# Designing a minibinder against a GCN5-related N-acetyltransferase

A phenylalanine projects from a helix of the target, a GCN5-related N-acetyltransferase from Bacilli, at one end of an aromatic patch. Beside the patch runs a strand bearing both charged and hydrophobic side chains. A helical minibinder of 66 residues lies across this surface. All structures and binding outcomes here are computational predictions, and none has been measured.

Target sequence: MLLEDEVIFKKISNITPQEKALVKAFSCGKDHIDSYLKNEALEEIKYGISKTFLMFIKQKKNPLFLLGFFSLTTDRVQIIKTSKLTNELKIWGNPIMPQSIPAIRIHYFAIHKDKQRKKLGSEMMFYTFQYIKNFILPHIGACLITLQSEKDVVKFYEEIGFCKTGQTRDKNISMAVLTNEFFIE

Starting binder: MTYKEVERRSKVFLRFLADENGVDRVEFLAELEDRIAEAVEEGERRGVDPRRLFFDLRRELTRGFQ

The predicted pose of the binder on its target:
Amino acid sequence: MLLEDEVIFKKISNITPQEKALVKAFSCGKDHIDSYLKNEALEEIKYGISKTFLMFIKQKKNPLFLLGFFSLTTDRVQIIKTSKLTNELKIWGNPIMPQSIPAIRIHYFAIHKDKQRKKLGSEMMFYTFQYIKNFILPHIGACLITLQSEKDVVKFYEEIGFCKTGQTRDKNISMAVLTNEFFIE
Amino acid sequence: MTYKEVERRSKVFLRFLADENGVDRVEFLAELEDRIAEAVEEGERRGVDPRRLFFDLRRELTRGFQ
């Protein structure tokens, strides 16, 4: 992302007809994610299942461009076999750690197929974490941020700070990070 | 984190705040963006740590919406 580009944040539920057209044309290169954004995100918002956020860029010489999106919902992580994440939770000194750990799930996270560069992905994730920290965590209990990663992007999430939980679902790898560690400023 | 990143990220944070508070007044937001740019320029001239500058900007912007 160029430093001179203007970044425009919007909830998918509050966009113009021009922006709706950009959503309809969006592709991150994965059909199920593209379909979610186009066919499911608004319905999930209507029923309170998730929230979906769009990040546009406005380049001086080009029309508005949909850079990517992220979707957030709740999650619970079951305590299972000893792992790095489980040991870090024990470091908190909680002798009554619940069997099911509350979390915020990054339900979807995607960047336009033409803009998939490591620096842009990290910047999008930075905005995702800033939103969670400042507008969600002050109002709800969650000690983990979770996601389901495809194999080819696990290293991207590990470099950001996510750890594998040791679970898989439909070949996706479950990953998590502690909210406490990630928001030290 | 660079000073240019502080400016960009603070402007995105302003948009989060505006959305959360139902504010869509173009002139008001443009004025706040100009003030962000000015504060970043001043912080750079004074050598303020960029992470501290970002923290201070977020705090001041949040207060402006309360």
């Amino acid at each position: 992302m160029l430093l001179e580009d203007e970044v425009i944040f919007k909830k998918i539920s509050n966009i113009t007809p021009q922006e709706k057209a950009l959503v309809k044309a969006f592709s991150c290169g994965k059909d199920h994610i593209d379909s979610y954004l186009k066919n499911e995100a608004l319905e999930e918002i209507k029923y309170g299942i998730s929230k979906t956020f769009l990040m546009f860029i406005k380049q001086k010489k080009n029309p508005l461009f949909l850079l990517g999106f992220f979707s957030l919902t709740t999650d619970r992580v079951q305590i299972i076999k000893t792992s790095k994440l489980t040991n870090e939770l024990k470091i908190w000194g909680n002798p009554i750690m619940p069997q099911s750990i509350p979390a915020i799930r990054i339900h979807y996270f995607a960047i336009h197929k033409d803009k998939q560069r490591k620096k842009l992905g990290s910047e999008m994730m930075f905005y995702t974490f800033q939103y969670i920290k400042n507008f969600i965590l002050p109002h709800i209990g969650a000690c983990l941020i979770t996601l389901q990663s495809e194999k080819d992007v696990v290293k991207f999430y590990e470099e950001i700070g996510f750890c594998k939980t040791g679970q898989t679902r439909d070949k996706n790898i479950s990953m998590a990070v502690l909210t406490n560690e990630f928001f030290i400023e | 984190m660079t000073y240019k990143e502080v400016e960009r990220r603070s402007k995105v944070f302003l948009r989060f705040l505006a959305d959360e508070n139902g504010v869509d007044r173009v002139e008001f937001l443009a004025e706040l963006e100009d003030r962000i740019a000015e504060a970043v320029e001043e912080g750079e001239r004074r050598g303020v740590d960029p992470r501290r500058l970002f923290f201070d900007l977020r705090r001041e912007l949040t207060r402006g919406f309360q």

That phenylalanine is the target's Phe135, and its patch includes Phe126, Tyr127 and Tyr131. Binder helix 1 spans patch and strand, while helix 3 lies near the target's Gln130. Each trial mutates the incumbent, the best binder so far, and is compared with it.

## Trial 1: Position 55

Mutating phenylalanine 55 to arginine raises predicted affinity, and the variant becomes the incumbent. On binder helix 3, Phe55 only grazes the target's Glu185, and Arg55 makes no consistent contact. The contacts do not explain the gain, though a positive charge may suit the vicinity of a glutamate.

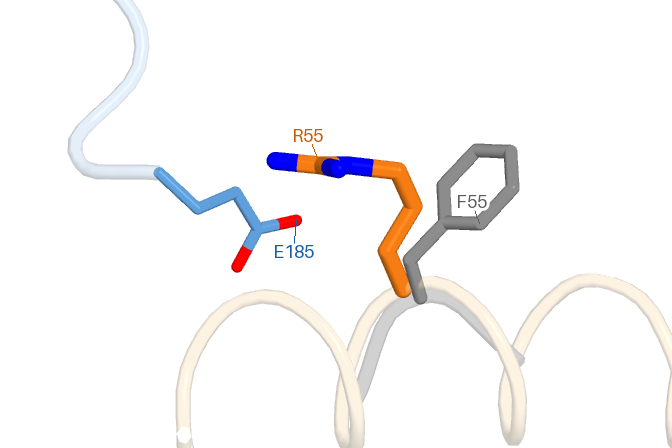
Phenylalanine 55 to arginine near the target's Glu185, with the old side chain gray, the new one orange and target residues blue. Each close-up shows one of several predicted models, with close polar atoms joined by dashes; the discussion ignores those that don't recur across predictions.

## Trial 2: Position 8

Arginine 8 to lysine, in helix 1, scores below the incumbent. Arg8 hydrogen-bonds to the backbone of the target's Leu2 and rests against Val7. Lys8 keeps that bond and adds one to the target's Asp5 backbone, but trades Val7 for Leu3. Positive charge alone apparently cannot replace arginine's flat guanidinium group.

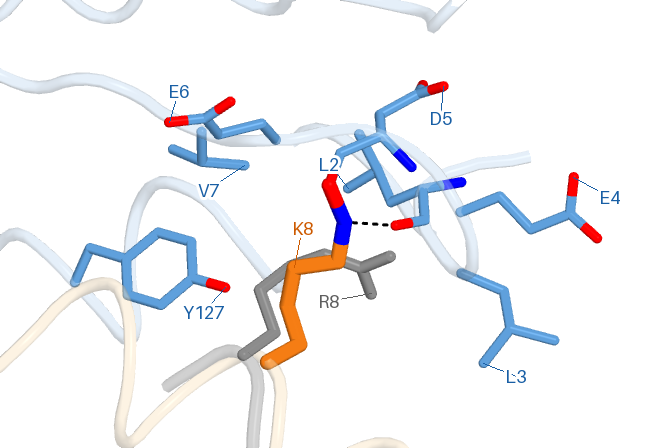
Arginine 8 to lysine, with target residues including Leu2, Leu3, Asp5 and Val7.

## Trial 3: Positions 15 and 16

With arginine 15 to tyrosine and phenylalanine 16 to leucine, predicted affinity falls steeply. In the incumbent's helix 1, Arg15 forms a salt bridge with the target's Glu6, and Phe16 nestles among the target's Phe9, Tyr127, Tyr131 and Phe135. The variant cannot be placed reliably. Losing the central ring is a plausible cause, but the two mutations are not separated.

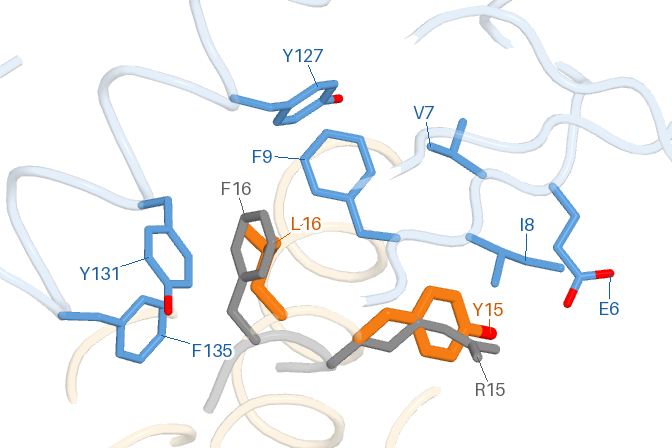
Arginine 15 to tyrosine and phenylalanine 16 to leucine, near the target's Glu6, Phe9, Tyr127, Tyr131 and Phe135.

## Trial 4: Position 8

Changing arginine 8 to glutamine lowers predicted affinity. Gln8 retains the contacts with the target's Leu2 and Val7 and adds a bond to its Asp5 backbone, while binder Arg51 reaches the target's Glu185. These contacts leave the drop unexplained. Since lysine also falls short, arginine's shape and charge may matter together.

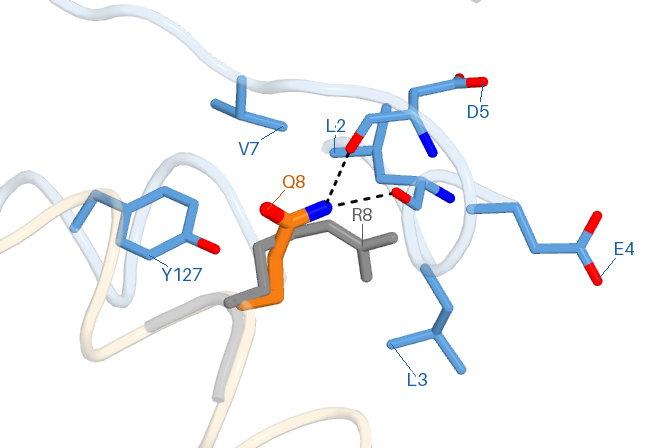
Arginine 8 to glutamine beside the target's Leu2, Asp5 and Val7.

## Trial 5: Positions 8 and 15

Arginine 8 to asparagine together with arginine 15 to valine scores far below the incumbent. Short side chains replace those that reach the target's Leu2, Val7 and Glu6, and no dependable binding arrangement emerges. Both new residues are also poor helix formers, so either could contribute.

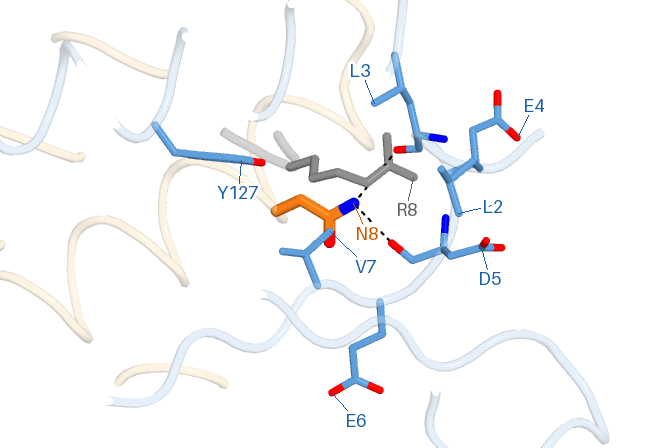
Arginine 8 to asparagine, shown with the target's Leu2 through Val7 and Tyr127.

## Trial 6: Position 20

Glutamate 20 to tyrosine leaves predicted affinity about level, so the incumbent stays. Glu20, in helix 1, forms a salt bridge with the target's Lys11, hydrogen-bonds to Tyr131, and lies against Tyr131 and Phe135. Tyr20 keeps the Phe135 contact and bonds to the target's His139 instead. The new interactions seem to offset those lost.

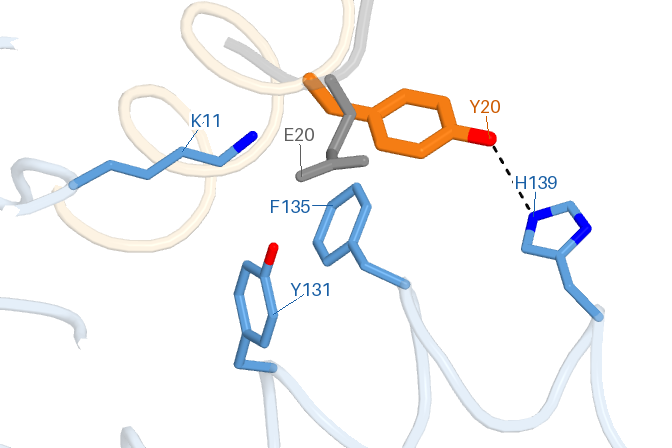
Glutamate 20 to tyrosine among the target's Lys11, Tyr131, Phe135 and His139.

## Trial 7: Positions 15 and 58

Combining arginine 15 to serine with arginine 58 to glutamine raises predicted affinity, and both mutations carry forward. Ser15 gives up the salt bridge to the target's Glu6, but touches Ile8 and hydrogen-bonds to the Phe9 backbone. Nearby, binder Asp19 gains a bond to the target's Lys11 backbone.

In helix 3, Arg58 pairs with the target's Glu185 but sits near the like-charged Lys133, whereas Gln58 hydrogen-bonds to the target's Gln130. A closer fit to the strand and reduced repulsion may both help, though neither mutation can be credited alone.

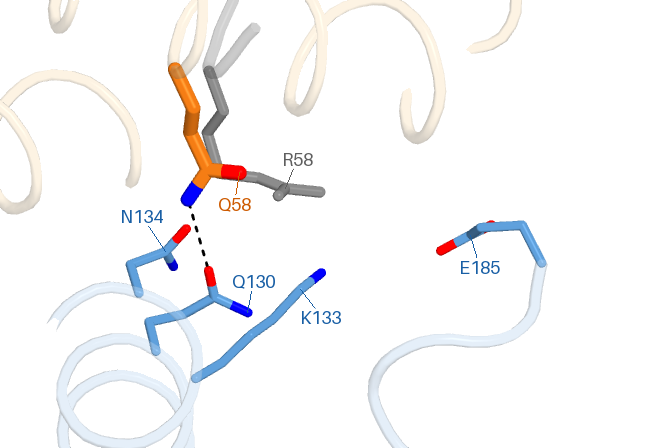
Arginine 58 to glutamine, with the target's Gln130, Lys133, Asn134 and Glu185.

## Trial 8: Position 13

Phenylalanine 13 to glutamine scores below the new incumbent. From helix 1, both side chains lie against the target's Asn134 and Phe135, and Gln13 adds a hydrogen bond to Asn134. That bond probably repays too little for the lost aromatic surface, since polar groups must shed water to pair up.

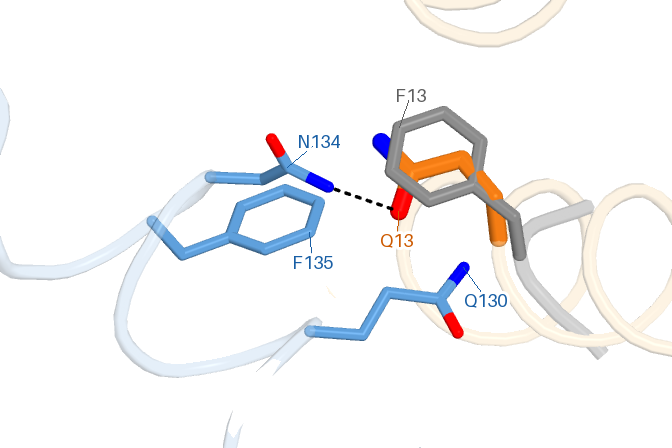
Phenylalanine 13 to glutamine near the target's Gln130, Asn134 and Phe135.

## Trial 9: Position 9

Trimming arginine 9 to alanine makes little difference to predicted affinity, and the mutation is not kept. Arg9, in helix 1, forms a salt bridge with the target's Glu123 and leans on Phe126 and Tyr127, rings that Ala9 only brushes. Binder Glu5 no longer sits close to Glu123, however, and binder Arg8 gains a bond to the target's Asp5 backbone, which may compensate.

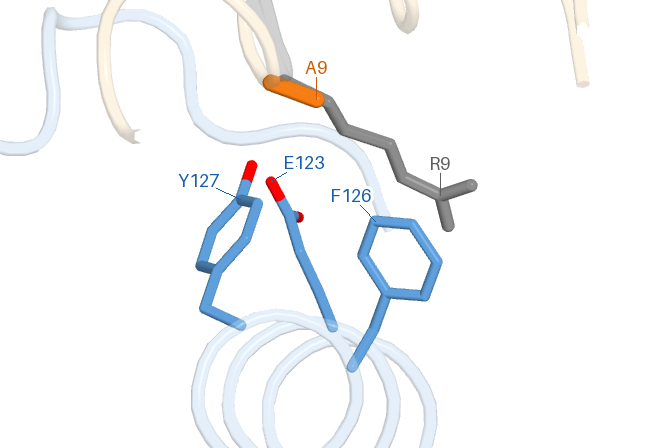
Arginine 9 to alanine facing the target's Glu123, Phe126 and Tyr127.

## Trial 10: Position 17

On mutating leucine 17 to phenylalanine, predicted affinity falls sharply. Either helix 1 side chain touches the target's Phe135, but binder Asp19 loses its salt bridge with the target's Lys11. This hardly accounts for so large a fall, and the bulkier ring may simply fit poorly.

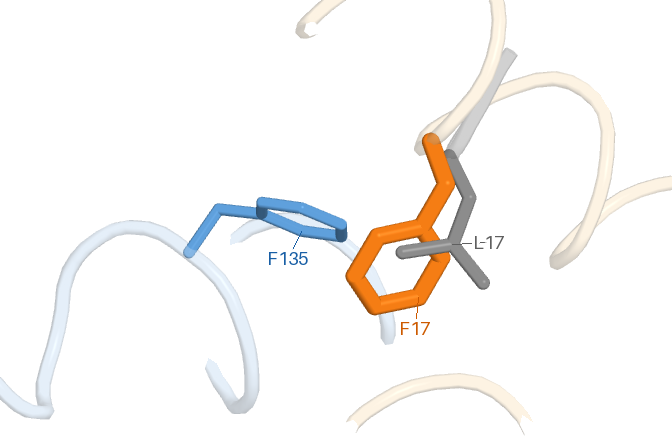
Leucine 17 to phenylalanine beside the target's Phe135.

## Trial 11: Position 20

Glutamate 20 to isoleucine scores below the incumbent. Ile20 touches the target's Tyr131 and Phe135, but loses the Lys11 salt bridge and the Tyr131 hydrogen bond. Binder Arg8, paired with the target's Glu123 in this incumbent, also loses that partner. Because tyrosine is tolerated, position 20 seems to need hydrogen bonding more than charge.

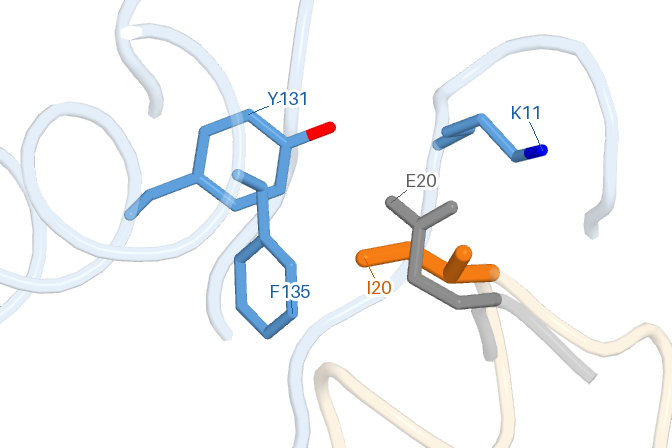
Glutamate 20 to isoleucine, with the target's Lys11, Tyr131 and Phe135.

## Trial 12: Positions 12 and 19

Valine 12 to methionine plus aspartate 19 to arginine sends predicted affinity far down, leaving the binder's placement uncertain. In helix 1, Val12 fits against the target's Val7 and Tyr127, while Asp19 engages the target's Phe9, Lys10, Lys11 and Asn14. Methionine might crowd its site, or arginine might repel the lysines. This trial cannot tell which.

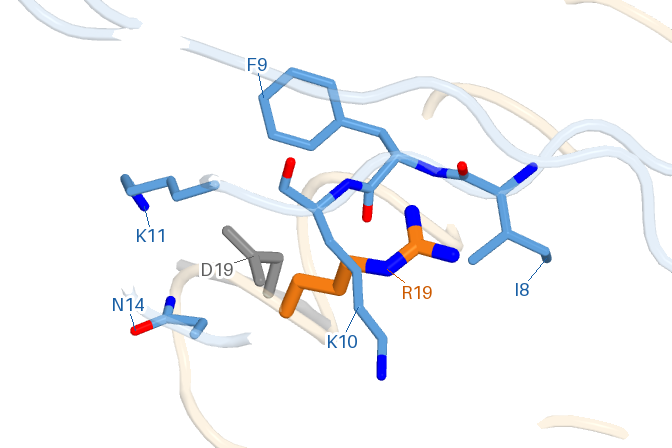
Aspartate 19 to arginine, with the variant laid onto the incumbent's pose near the target's Phe9, Lys10, Lys11 and Asn14.

## Trial 13: Position 54

The mutation of phenylalanine 54 to methionine lowers predicted affinity. From helix 3, Phe54 covers the target's Phe126 and Gln130, whereas Met54 reaches only Phe126. A broad, rigid ring likely spans this surface better than a flexible chain.

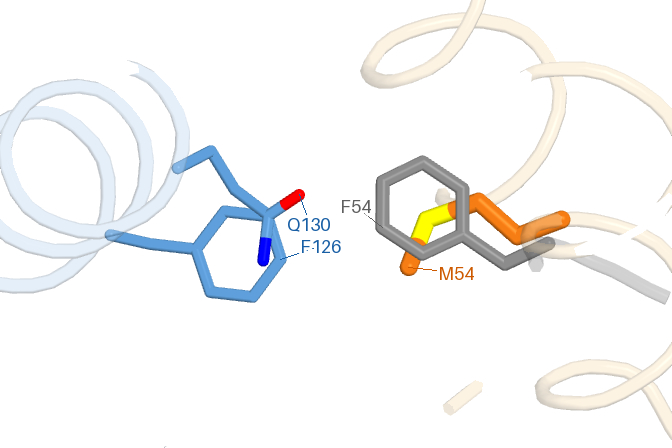
Phenylalanine 54 to methionine near the target's Phe126 and Gln130.

## Trial 14: Position 9

Arginine 9 to methionine scores below the incumbent. Met9 still lies against the target's Phe126 and Tyr127 but cannot pair with Glu123. Alanine loses the same salt bridge at no evident cost, so that loss alone is no explanation. Perhaps a long nonpolar chain is unfavorable beside the carboxylate.

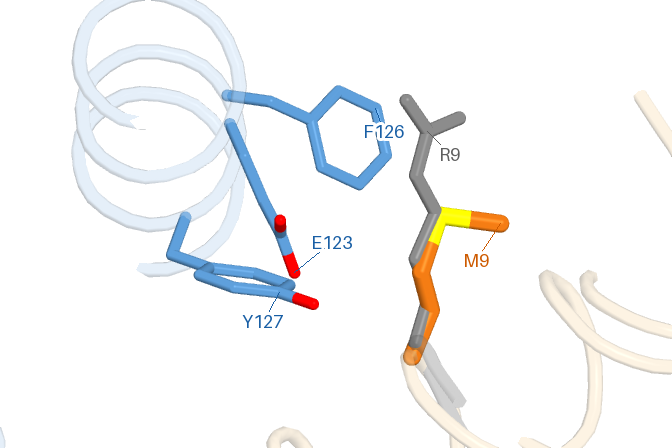
Arginine 9 to methionine, with the target's Glu123, Phe126 and Tyr127.

## Trial 15: Position 58

With glutamine 58 to leucine, predicted affinity falls a long way. The hydrogen bond to the target's Gln130 disappears, and Leu58 finds no lasting partner. The binder shifts, separating Ser15 from the target's Phe9 backbone and Phe16 from the target's Tyr127, despite new contacts elsewhere. Gln58 may therefore help hold the whole interface in register.

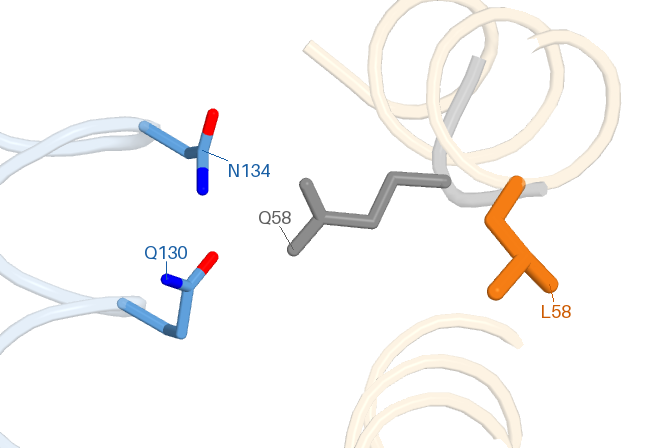
Glutamine 58 to leucine beside the target's Gln130 and Asn134.

## Trial 16: Position 19

Aspartate 19 to glutamate scores far above the incumbent and replaces it. Glu19 keeps the contacts with the target's Phe9 and Lys10, and the hydrogen bonds to Asn14 and the Lys11 backbone. It now lies against Lys11, although the salt bridge is gone. As the charge is unchanged, the extra methylene probably allows a better fit along the strand.

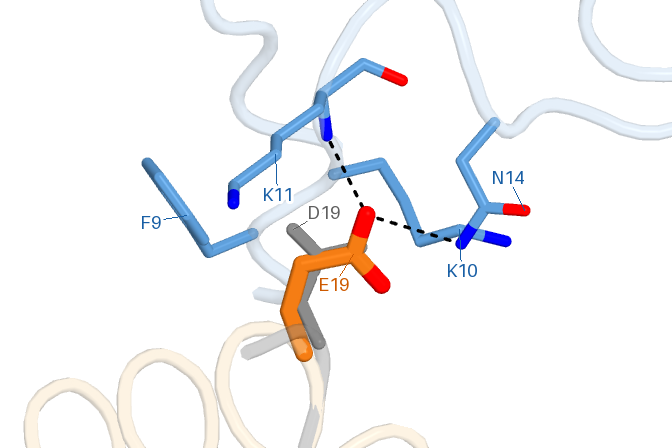
Aspartate 19 to glutamate among the target's Phe9, Lys10, Lys11 and Asn14.

## The resulting design

The best design carries phenylalanine 55 to arginine, arginine 15 to serine, arginine 58 to glutamine and aspartate 19 to glutamate. Its predicted affinity is far above that of the start, and its interface is modelled with confidence.

Final binder: MTYKEVERRSKVFLSFLAEENGVDRVEFLAELEDRIAEAVEEGERRGVDPRRLFRDLQRELTRGFQ

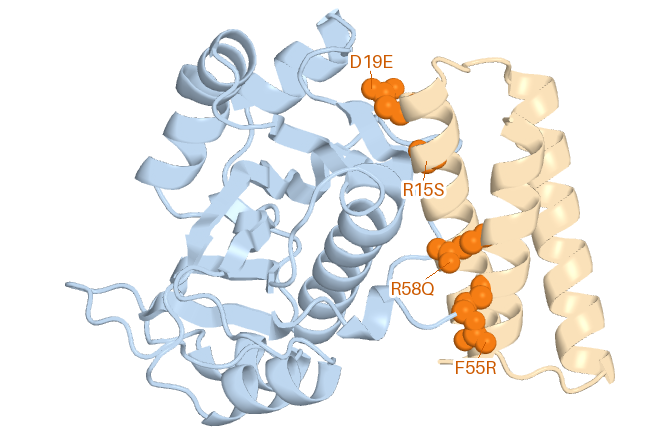
The final complex, with the target pale blue, the binder pale orange and side chains that differ from the start as orange spheres.

## What this target wants from a binder

The predictions favor a hydrophobic face on binder helix 1, with aromatic Phe13 and moderately sized Leu17 against the target's Phe135. Val12 and the central Phe16 complete that face, though both are tested only in paired mutations. Along the target's strand, the favored binder residues are Glu19, with its longer reach, and a hydrogen-bonding side chain at position 20. Ser15 also fits there, but its benefit is not isolated. Position 8 prefers arginine, and position 9 accepts arginine or alanine.

On helix 3, the predictions favor aromatic Phe54 over the target's Phe126, arginine over phenylalanine at position 55, and the amide of Gln58 facing the target's Gln130. They disfavor a bulky ring at binder position 17, giving up the rings at 13 or 54, methionine at 9, and purely hydrophobic side chains at 20 or 58.